# Substitutions in a nanobody directed at a Polaromonas ferredoxin

The site considered here combines acidic side chains, exposed backbone and scattered aromatic and aliphatic groups. A binder to such a surface must replace the water around the polar groups with suitable partners while fitting closely against the nonpolar ones. The target was the ferredoxin subunit of a non-heme iron oxygenase from Polaromonas, possibly represented by only one domain, and the binder was a 121-residue nanobody.

Target sequence: MNNDWIKAAEVSEVESDGTFGVELGGQEICLYKLDDGIYATDGKCTHGDAYLAQGFIVEGSLIECPLHEGTFDIKTGAPTGAPCSVALKCHKVKVTDGVIYIHLDR

Starting nanobody sequence: QVQLQESGGGLVQAGGSLRLSCTYSGQLDSRYFVGWFRQAPGKERETVATIGMGLGIAQYADAVKGRFTISRDNAKDTVYLEMNSLKPEDTAVYYCASIKNGTRSSAKYNWGQGTQVTVSS

Predicted starting complex, target first:
Amino acid sequence: MNNDWIKAAEVSEVESDGTFGVELGGQEICLYKLDDGIYATDGKCTHGDAYLAQGFIVEGSLIECPLHEGTFDIKTGAPTGAPCSVALKCHKVKVTDGVIYIHLDR
Amino acid sequence: QVQLQESGGGLVQAGGSLRLSCTYSGQLDSRYFVGWFRQAPGKERETVATIGMGLGIAQYADAVKGRFTISRDNAKDTVYLEMNSLKPEDTAVYYCASIKNGTRSSAKYNWGQGTQVTVSS
């Protein structure tokens, strides 16, 4: 278990309504900049071999899996559209002095 | 605006191999991914493979998994599609495109001109 906050990116690297993929501690993470804040999930879709940083944000707060068009709620990780049925892991986010930190479980 | 140019298409016998190249002008950073797409006569354009310009993670359509490999060479501003074990059903015009991450409704595809791949039986 790791309680450390890890620098993931600069806020300026993530576009509004955009995704940003990072690899931290051997784990793929997807960052999202939404209207009300920055969010993070595991980067790999739980349905199959797809990476969410290559997907699109839909309806303001859902992430669409790029290969199978299933969706998840970015803020909760909950699956919201077939064929996705297993929730994404969400990571805690902290922004300090223009830097995005996440609390990564290893 | 990023410009893309495909090359490497041609005629090949079934079981053969080809390597397609997509050379791009301009900067494609982690906000983008590049894809190979194909369109056979009478069919809609379909995704073949994509690669992220940040982490370099590749994804493949089911029909080509295990046979095709997408890769990139940032020093040459080029994305490749290595096609092995080619089948007649792989015959199509192959396009590359750069796609900026964002919302589905604001997605911006920047298409190349296409290169013909013909696989004879």

Residues are numbered sequentially along each chain, not by an antibody convention. All structures and binding effects were predicted, and are plausible estimates rather than measurements.

In the starting model, the nanobody's CDR1 loop met target Glu15, Phe20 and Gln54, while CDR2 reached Gly21, Val22, Tyr51 and Gln54. CDR3 lay along target Phe56 and Ile57 and formed salt bridges with Glu15 and Glu64. In each round, a script applied substitutions to the best design so far, termed the incumbent.

## 1. Ser30Gly

Modeling suggested that, upon Ser30Gly, the binder roughly retained its affinity for the target. Ser30 in CDR1 had rested against target Phe20, whereas glycine, having no side chain, made no persistent contact. The serine contact therefore appeared to contribute little. The starting design remained the incumbent.

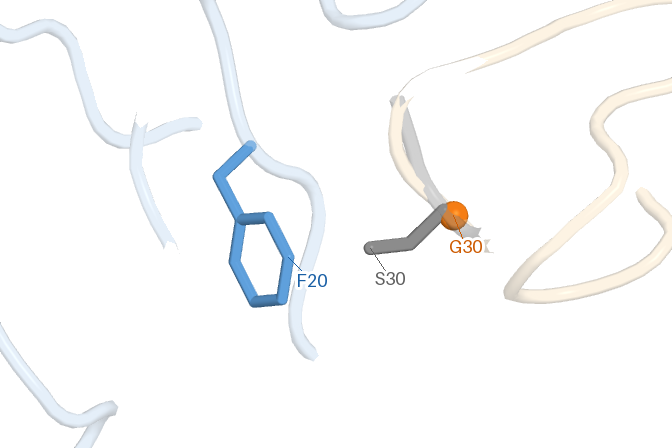
Ser30Gly near target Phe20, with the old side chain in gray, the new one in orange and target residues in blue, as in all close-ups. Only one of the repeated predictions is pictured each time, with dashes for its possible hydrogen bonds; only those that persist from model to model count as bonds in the text.

## 2. Ile51Leu

For Ile51Leu, the predicted result was a loss of affinity. Binder Ile51 in CDR2 had only grazed target Gln54, yet with leucine the complex could not be modeled reliably. So marginal a contact did not explain the result, although the change in side-chain branching may have disturbed the support of the loop. Isoleucine was kept.

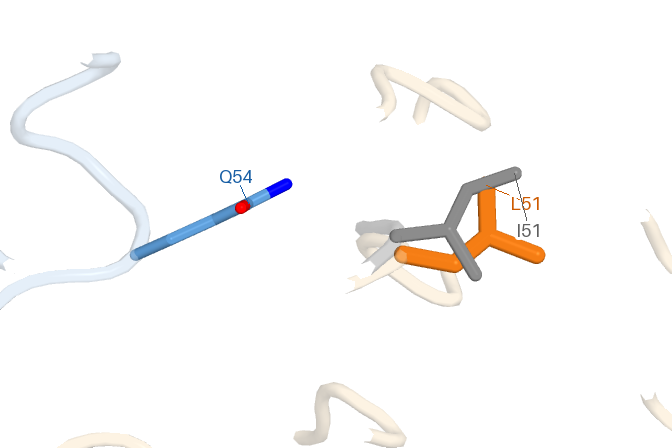
Ile51Leu beside target Gln54.

## 3. Leu55Thr

Compared with the incumbent, Leu55Thr was predicted to reduce affinity. Binder Leu55 in CDR2 had lain against target Gly21 and Val22, and the threonine variant had no well-defined binding orientation. Threonine is shorter and carries a hydroxyl, which plausibly made it a poor partner for this nonpolar patch. The substitution was discarded.

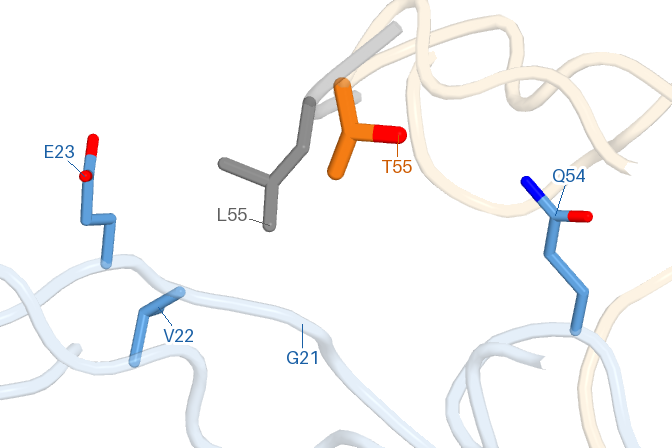
Leu55Thr with target Gly21, Val22, Glu23 and Gln54.

## 4. Lys100His + Gly102Ala

Modeling indicated that Lys100His + Gly102Ala weakened binding. In CDR3, Lys100 had formed a salt bridge with target Glu15, and Gly102 had hydrogen-bonded, backbone to backbone, with target Ile57. The variant could not be placed with confidence. Histidine is shorter than lysine and mostly uncharged at neutral pH, while alanine restricts the backbone more than glycine does. Either could have been responsible, and neither was retained.

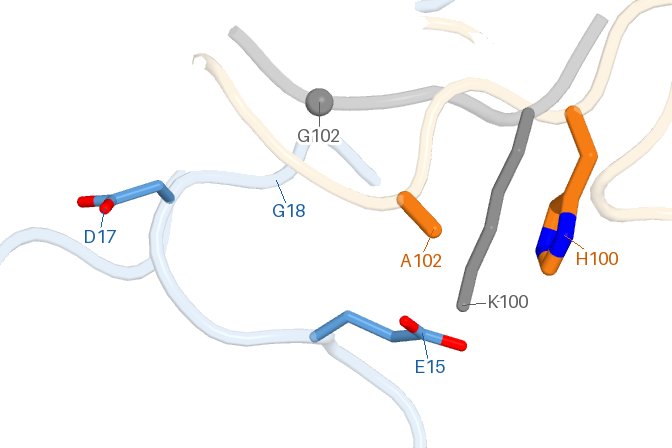
Lys100His + Gly102Ala near target Glu15, Asp17 and Gly18.

## 5. Ile57Tyr

The computed effect of Ile57Tyr on affinity was approximately neutral. Binder Ile57 in CDR2 had contacted target Tyr51 and made a backbone hydrogen bond with Gln54. Tyrosine preserved both interactions, extended to target Glu23 and Glu28, and hydrogen-bonded to Glu23. The position evidently had room for an aromatic ring, but the cost of desolvating the polar groups may have offset the added contacts. The incumbent was unchanged.

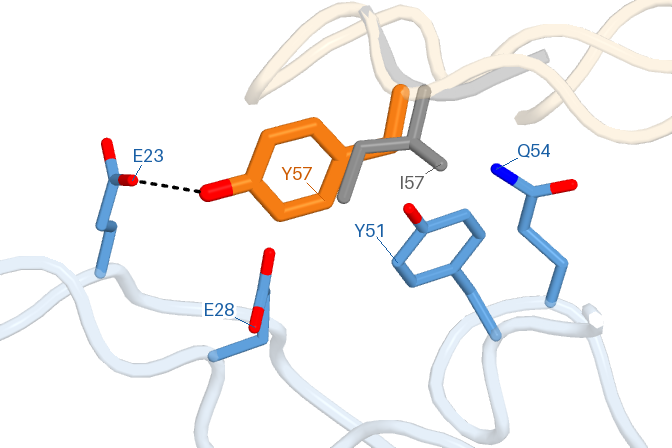
Ile57Tyr among target Glu23, Glu28, Tyr51 and Gln54.

## 6. Lys100Asn

Relative to the incumbent, Lys100Asn was expected to lower affinity. Asparagine has neither the reach nor the charge with which the CDR3 lysine had paired with target Glu15, and no reliable complex emerged. Because it was made alone, this substitution pointed to a role for Lys100 itself, probably through the salt bridge. Lysine was kept.

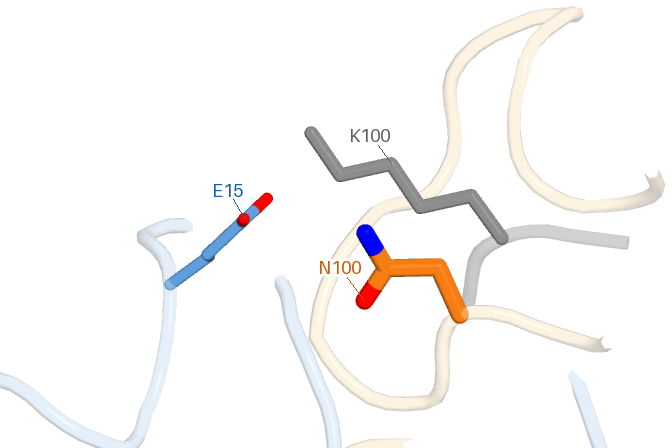
Lys100Asn opposite target Glu15.

## 7. Arg31Thr + Phe33Leu

According to the model, the binder lost affinity upon Arg31Thr + Phe33Leu. In CDR1, Arg31 had formed its own salt bridge with target Glu15, and Phe33 had rested on target Gln54. With a charge and an aromatic ring removed together, the binding orientation became uncertain. The two effects could not be separated, and the pair was dropped.

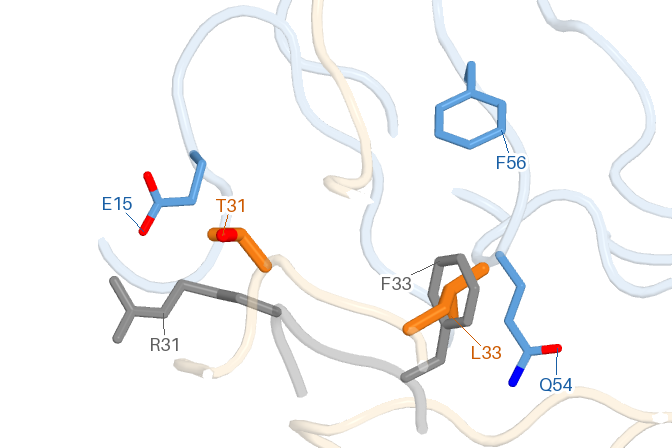
Arg31Thr + Phe33Leu with target Glu15, Gln54 and Phe56.

## 8. Lys100Glu

Evaluation of Lys100Glu gave a predicted loss of affinity. It replaced the positive partner of target Glu15 with a negative one, and again the nanobody could not be positioned reliably. The histidine, asparagine and glutamate variants all lacked a dependable positive charge here, consistent with a need for the salt bridge. The incumbent stood.

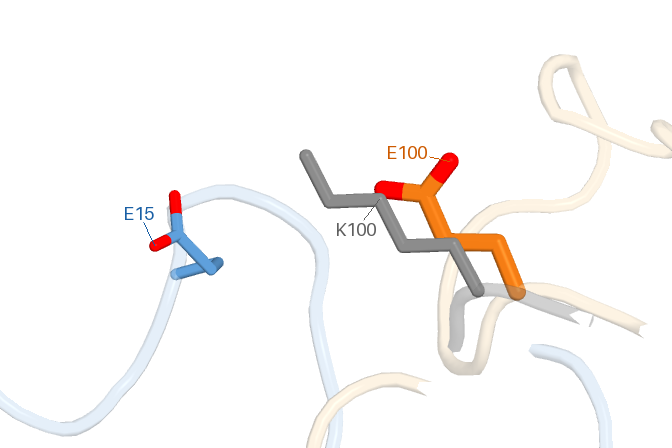
Lys100Glu opposite target Glu15.

## 9. Asn101Asp

Asn101Asp was predicted to bind less well than the incumbent. Asn101 in CDR3 had only brushed target Thr19 and Ala53, and the aspartate variant yielded no dependable model of the complex. The two side chains are nearly the same shape, so the likelier cause was a new negative charge near an already acidic surface. The substitution was not adopted.

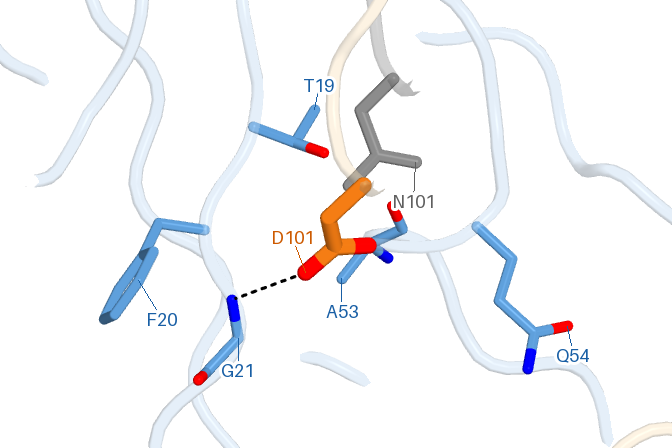
Asn101Asp near target Thr19, Phe20, Gly21, Ala53 and Gln54.

## 10. Ile99Arg + Asn101Val

Modeling suggested that the binder gained affinity upon Ile99Arg + Asn101Val. Ile99 in CDR3 had lain against target Phe56. Arginine maintained that contact and added hydrogen bonds to the backbone of target Gln54 and Gly55. Val101 contacted target Glu15, where asparagine had made only glancing contacts with Thr19 and Ala53. Elsewhere, binder Gln59 lost its contact with target Ala50.

Arginine can lie along an aromatic ring while donating hydrogen bonds to carbonyls, and its charge complements an acidic target. This offered a plausible explanation, though neither substitution was tested alone. The double variant became the incumbent.

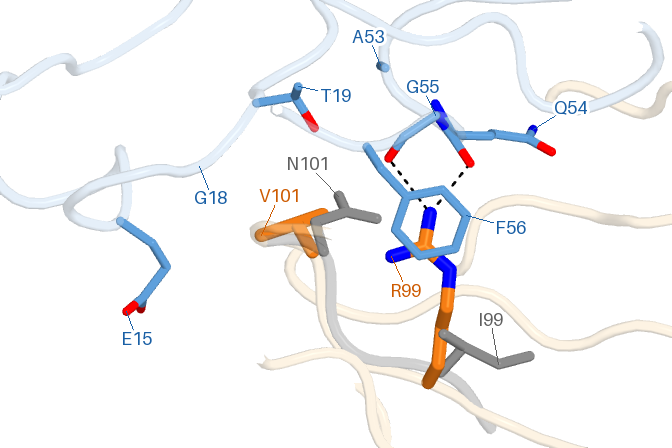
Ile99Arg + Asn101Val with target Glu15, Gly18, Thr19, Ala53, Gln54, Gly55 and Phe56.

## 11. Asp29Ser + Ile57Trp

The computed outcome of Asp29Ser + Ile57Trp was a gain in affinity. Neither aspartate nor serine at CDR1 position 29 made lasting contact with the target. In the incumbent, binder Ile57 had touched target Glu28 and Tyr51, with a backbone hydrogen bond to Gln54. Tryptophan kept these interactions and also covered target Gly21 and Val22. Binder Leu55 lost contact with Gly21, while Arg31 gained contact with target Glu13, including a hydrogen bond to its backbone.

The broad indole may have covered the nonpolar patch that tyrosine had not engaged in round 5. Removing a negative charge at position 29 may also have helped at a distance. Both substitutions were carried forward, their individual contributions unresolved.

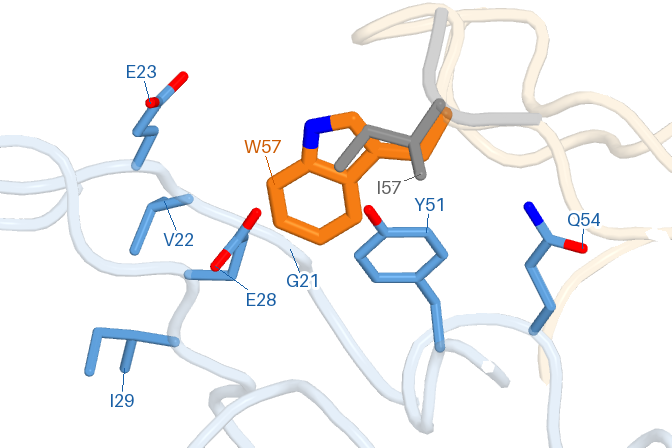
Ile57Trp among target Gly21, Val22, Glu23, Glu28, Ile29, Tyr51 and Gln54.

## 12. Arg31Asp

Compared with the incumbent, Arg31Asp was predicted to reduce affinity sharply. Binder Arg31 had hydrogen-bonded to the backbone of target Ser12 and Glu13, lain against Glu13 and Glu15, and formed a salt bridge with Glu15. Aspartate lost these interactions and placed a negative charge near Glu15. Repulsion, uncompensated by any packing from the short side chain, may have contributed. Arginine was retained.

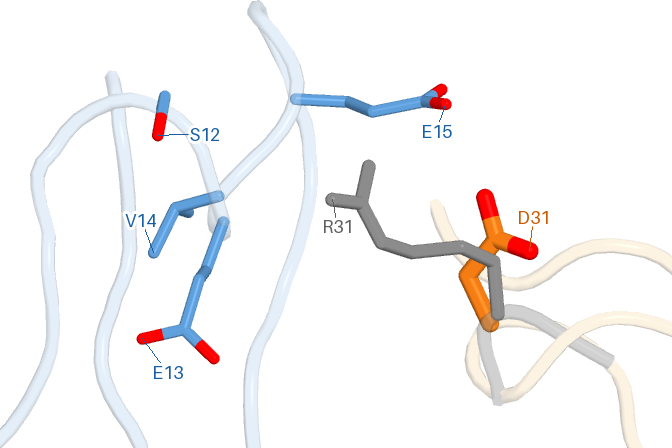
Arg31Asp beside target Ser12, Glu13, Val14 and Glu15.

## 13. Phe33Ile

Modeling indicated that Phe33Ile strengthened binding. Phe33 in CDR1 had contacted target Ala53 and Gln54, whereas isoleucine contacted only Gln54. Binder Arg99 also lost its hydrogen bond to the backbone of target Gly55. The contacts thus did not account for the improvement, although a smaller side chain may have eased crowding. This variant became the incumbent.

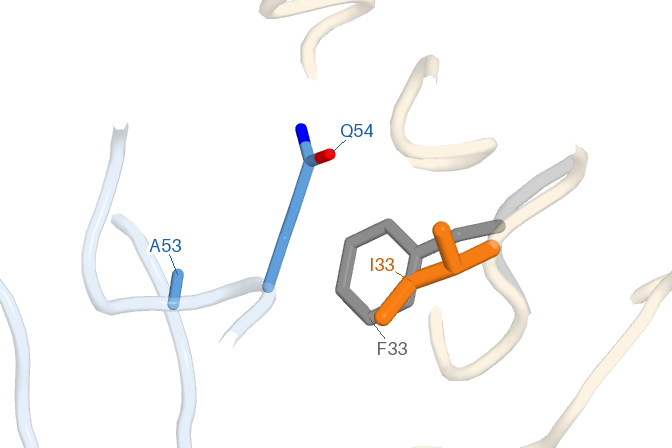
Phe33Ile against target Ala53 and Gln54.

## 14. Ile33Tyr + Val101Thr

For Ile33Tyr + Val101Thr, the prediction was a large loss of affinity. Tyrosine contacted target Gln54, as isoleucine had. Binder Val101 by then only skimmed target Thr19 and Ala53, and threonine made similarly faint contacts with these and with Glu15 and Gly18. Such small differences did not explain the loss. Renewed bulk at position 33 or poorly satisfied hydroxyls at either position were possible causes. Neither substitution was kept.

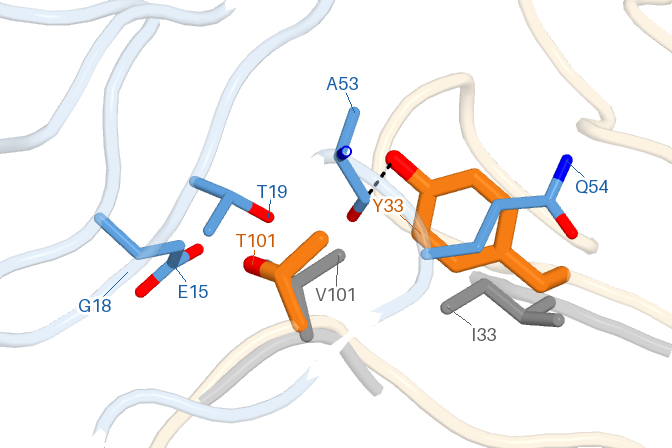
Ile33Tyr + Val101Thr near target Glu15, Gly18, Thr19, Ala53 and Gln54.

## 15. Arg31Glu + Ala58Thr

Relative to the incumbent, Arg31Glu + Ala58Thr was expected to leave affinity about the same. Glutamate gave up arginine's salt bridge and its hydrogen bonds to the backbone of target Ser12 and Glu13, but still lay against Glu15 despite their like charges. In CDR2, Ala58 had lightly touched target Tyr51 and Gln54, and threonine grazed only Tyr51.

The contrast with Arg31Asp showed that charge alone did not govern position 31. The longer glutamate may have preserved useful packing, but Thr58 and the intervening Phe33Ile complicated the comparison. The incumbent was retained.

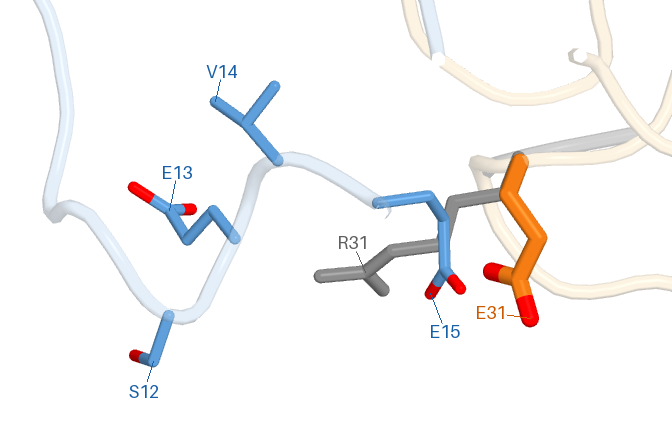
Arg31Glu beside target Ser12, Glu13, Val14 and Glu15.

## 16. Leu55Val + Ala58Thr

Modeling suggested that affinity was largely preserved upon Leu55Val + Ala58Thr. Binder Leu55 had contacted target Val22, whereas valine contacted Gly21. Thr58 again only grazed target Tyr51, and binder Lys100 no longer packed against target Glu15. Valine resembles threonine in shape, so comparison with round 3 hinted that nonpolar character mattered more than length at position 55, although Trp57 now shared the patch and Thr58 was also present. The pair was not adopted.

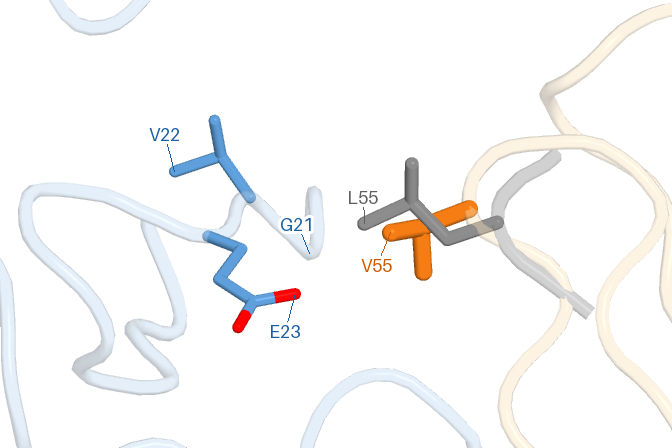
Leu55Val with target Gly21, Val22 and Glu23.

## The final design and the preferences of the site

The best design was the incumbent from round 13, carrying Asp29Ser + Phe33Ile + Ile57Trp + Ile99Arg + Asn101Val. It was predicted to bind far better than the starting nanobody, with moderate confidence in the modeled interface.

Final nanobody sequence: QVQLQESGGGLVQAGGSLRLSCTYSGQLSSRYIVGWFRQAPGKERETVATIGMGLGWAQYADAVKGRFTISRDNAKDTVYLEMNSLKPEDTAVYYCASRKVGTRSSAKYNWGQGTQVTVSS

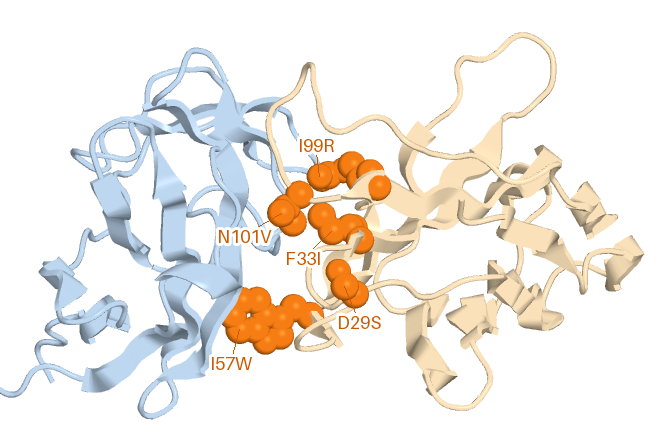
The final complex, with the target in pale blue, the binder in pale orange and the side chains that differ from the start as orange spheres.

The predictions favored long, positively charged side chains facing target Glu15. Binder Lys100 was the clearest case, while the evidence for Arg31 was mixed. They also favored a design with Arg99 spanning target Phe56 and the Gln54 backbone, together with nonpolar Val101. Around target Gly21, Val22 and Tyr51, the preferred combination was leucine or valine at binder position 55 and tryptophan at 57. Isoleucine was preferred to phenylalanine at 33, against target Gln54, and to leucine at 51.

The rest of the modeled interface was not probed in isolation. Binder Thr50 and Gln59 hydrogen-bonded to target Gln54, and Gln59 also to the Tyr51 backbone. Binder Gly102 and Arg104 paired with the backbone of target Ile57, Thr103 contacted Asp17 and Ile57, Arg104 formed a salt bridge with Glu64, and both Arg104 and Ala107 rested on Phe56.

The predictions disfavored removing the charge at binder position 100, placing aspartate at 31 or 101, introducing threonine at 55, and combining Tyr33 with Thr101. They favored matching charge and shape to each patch, since added contacts alone did not reliably improve predicted binding.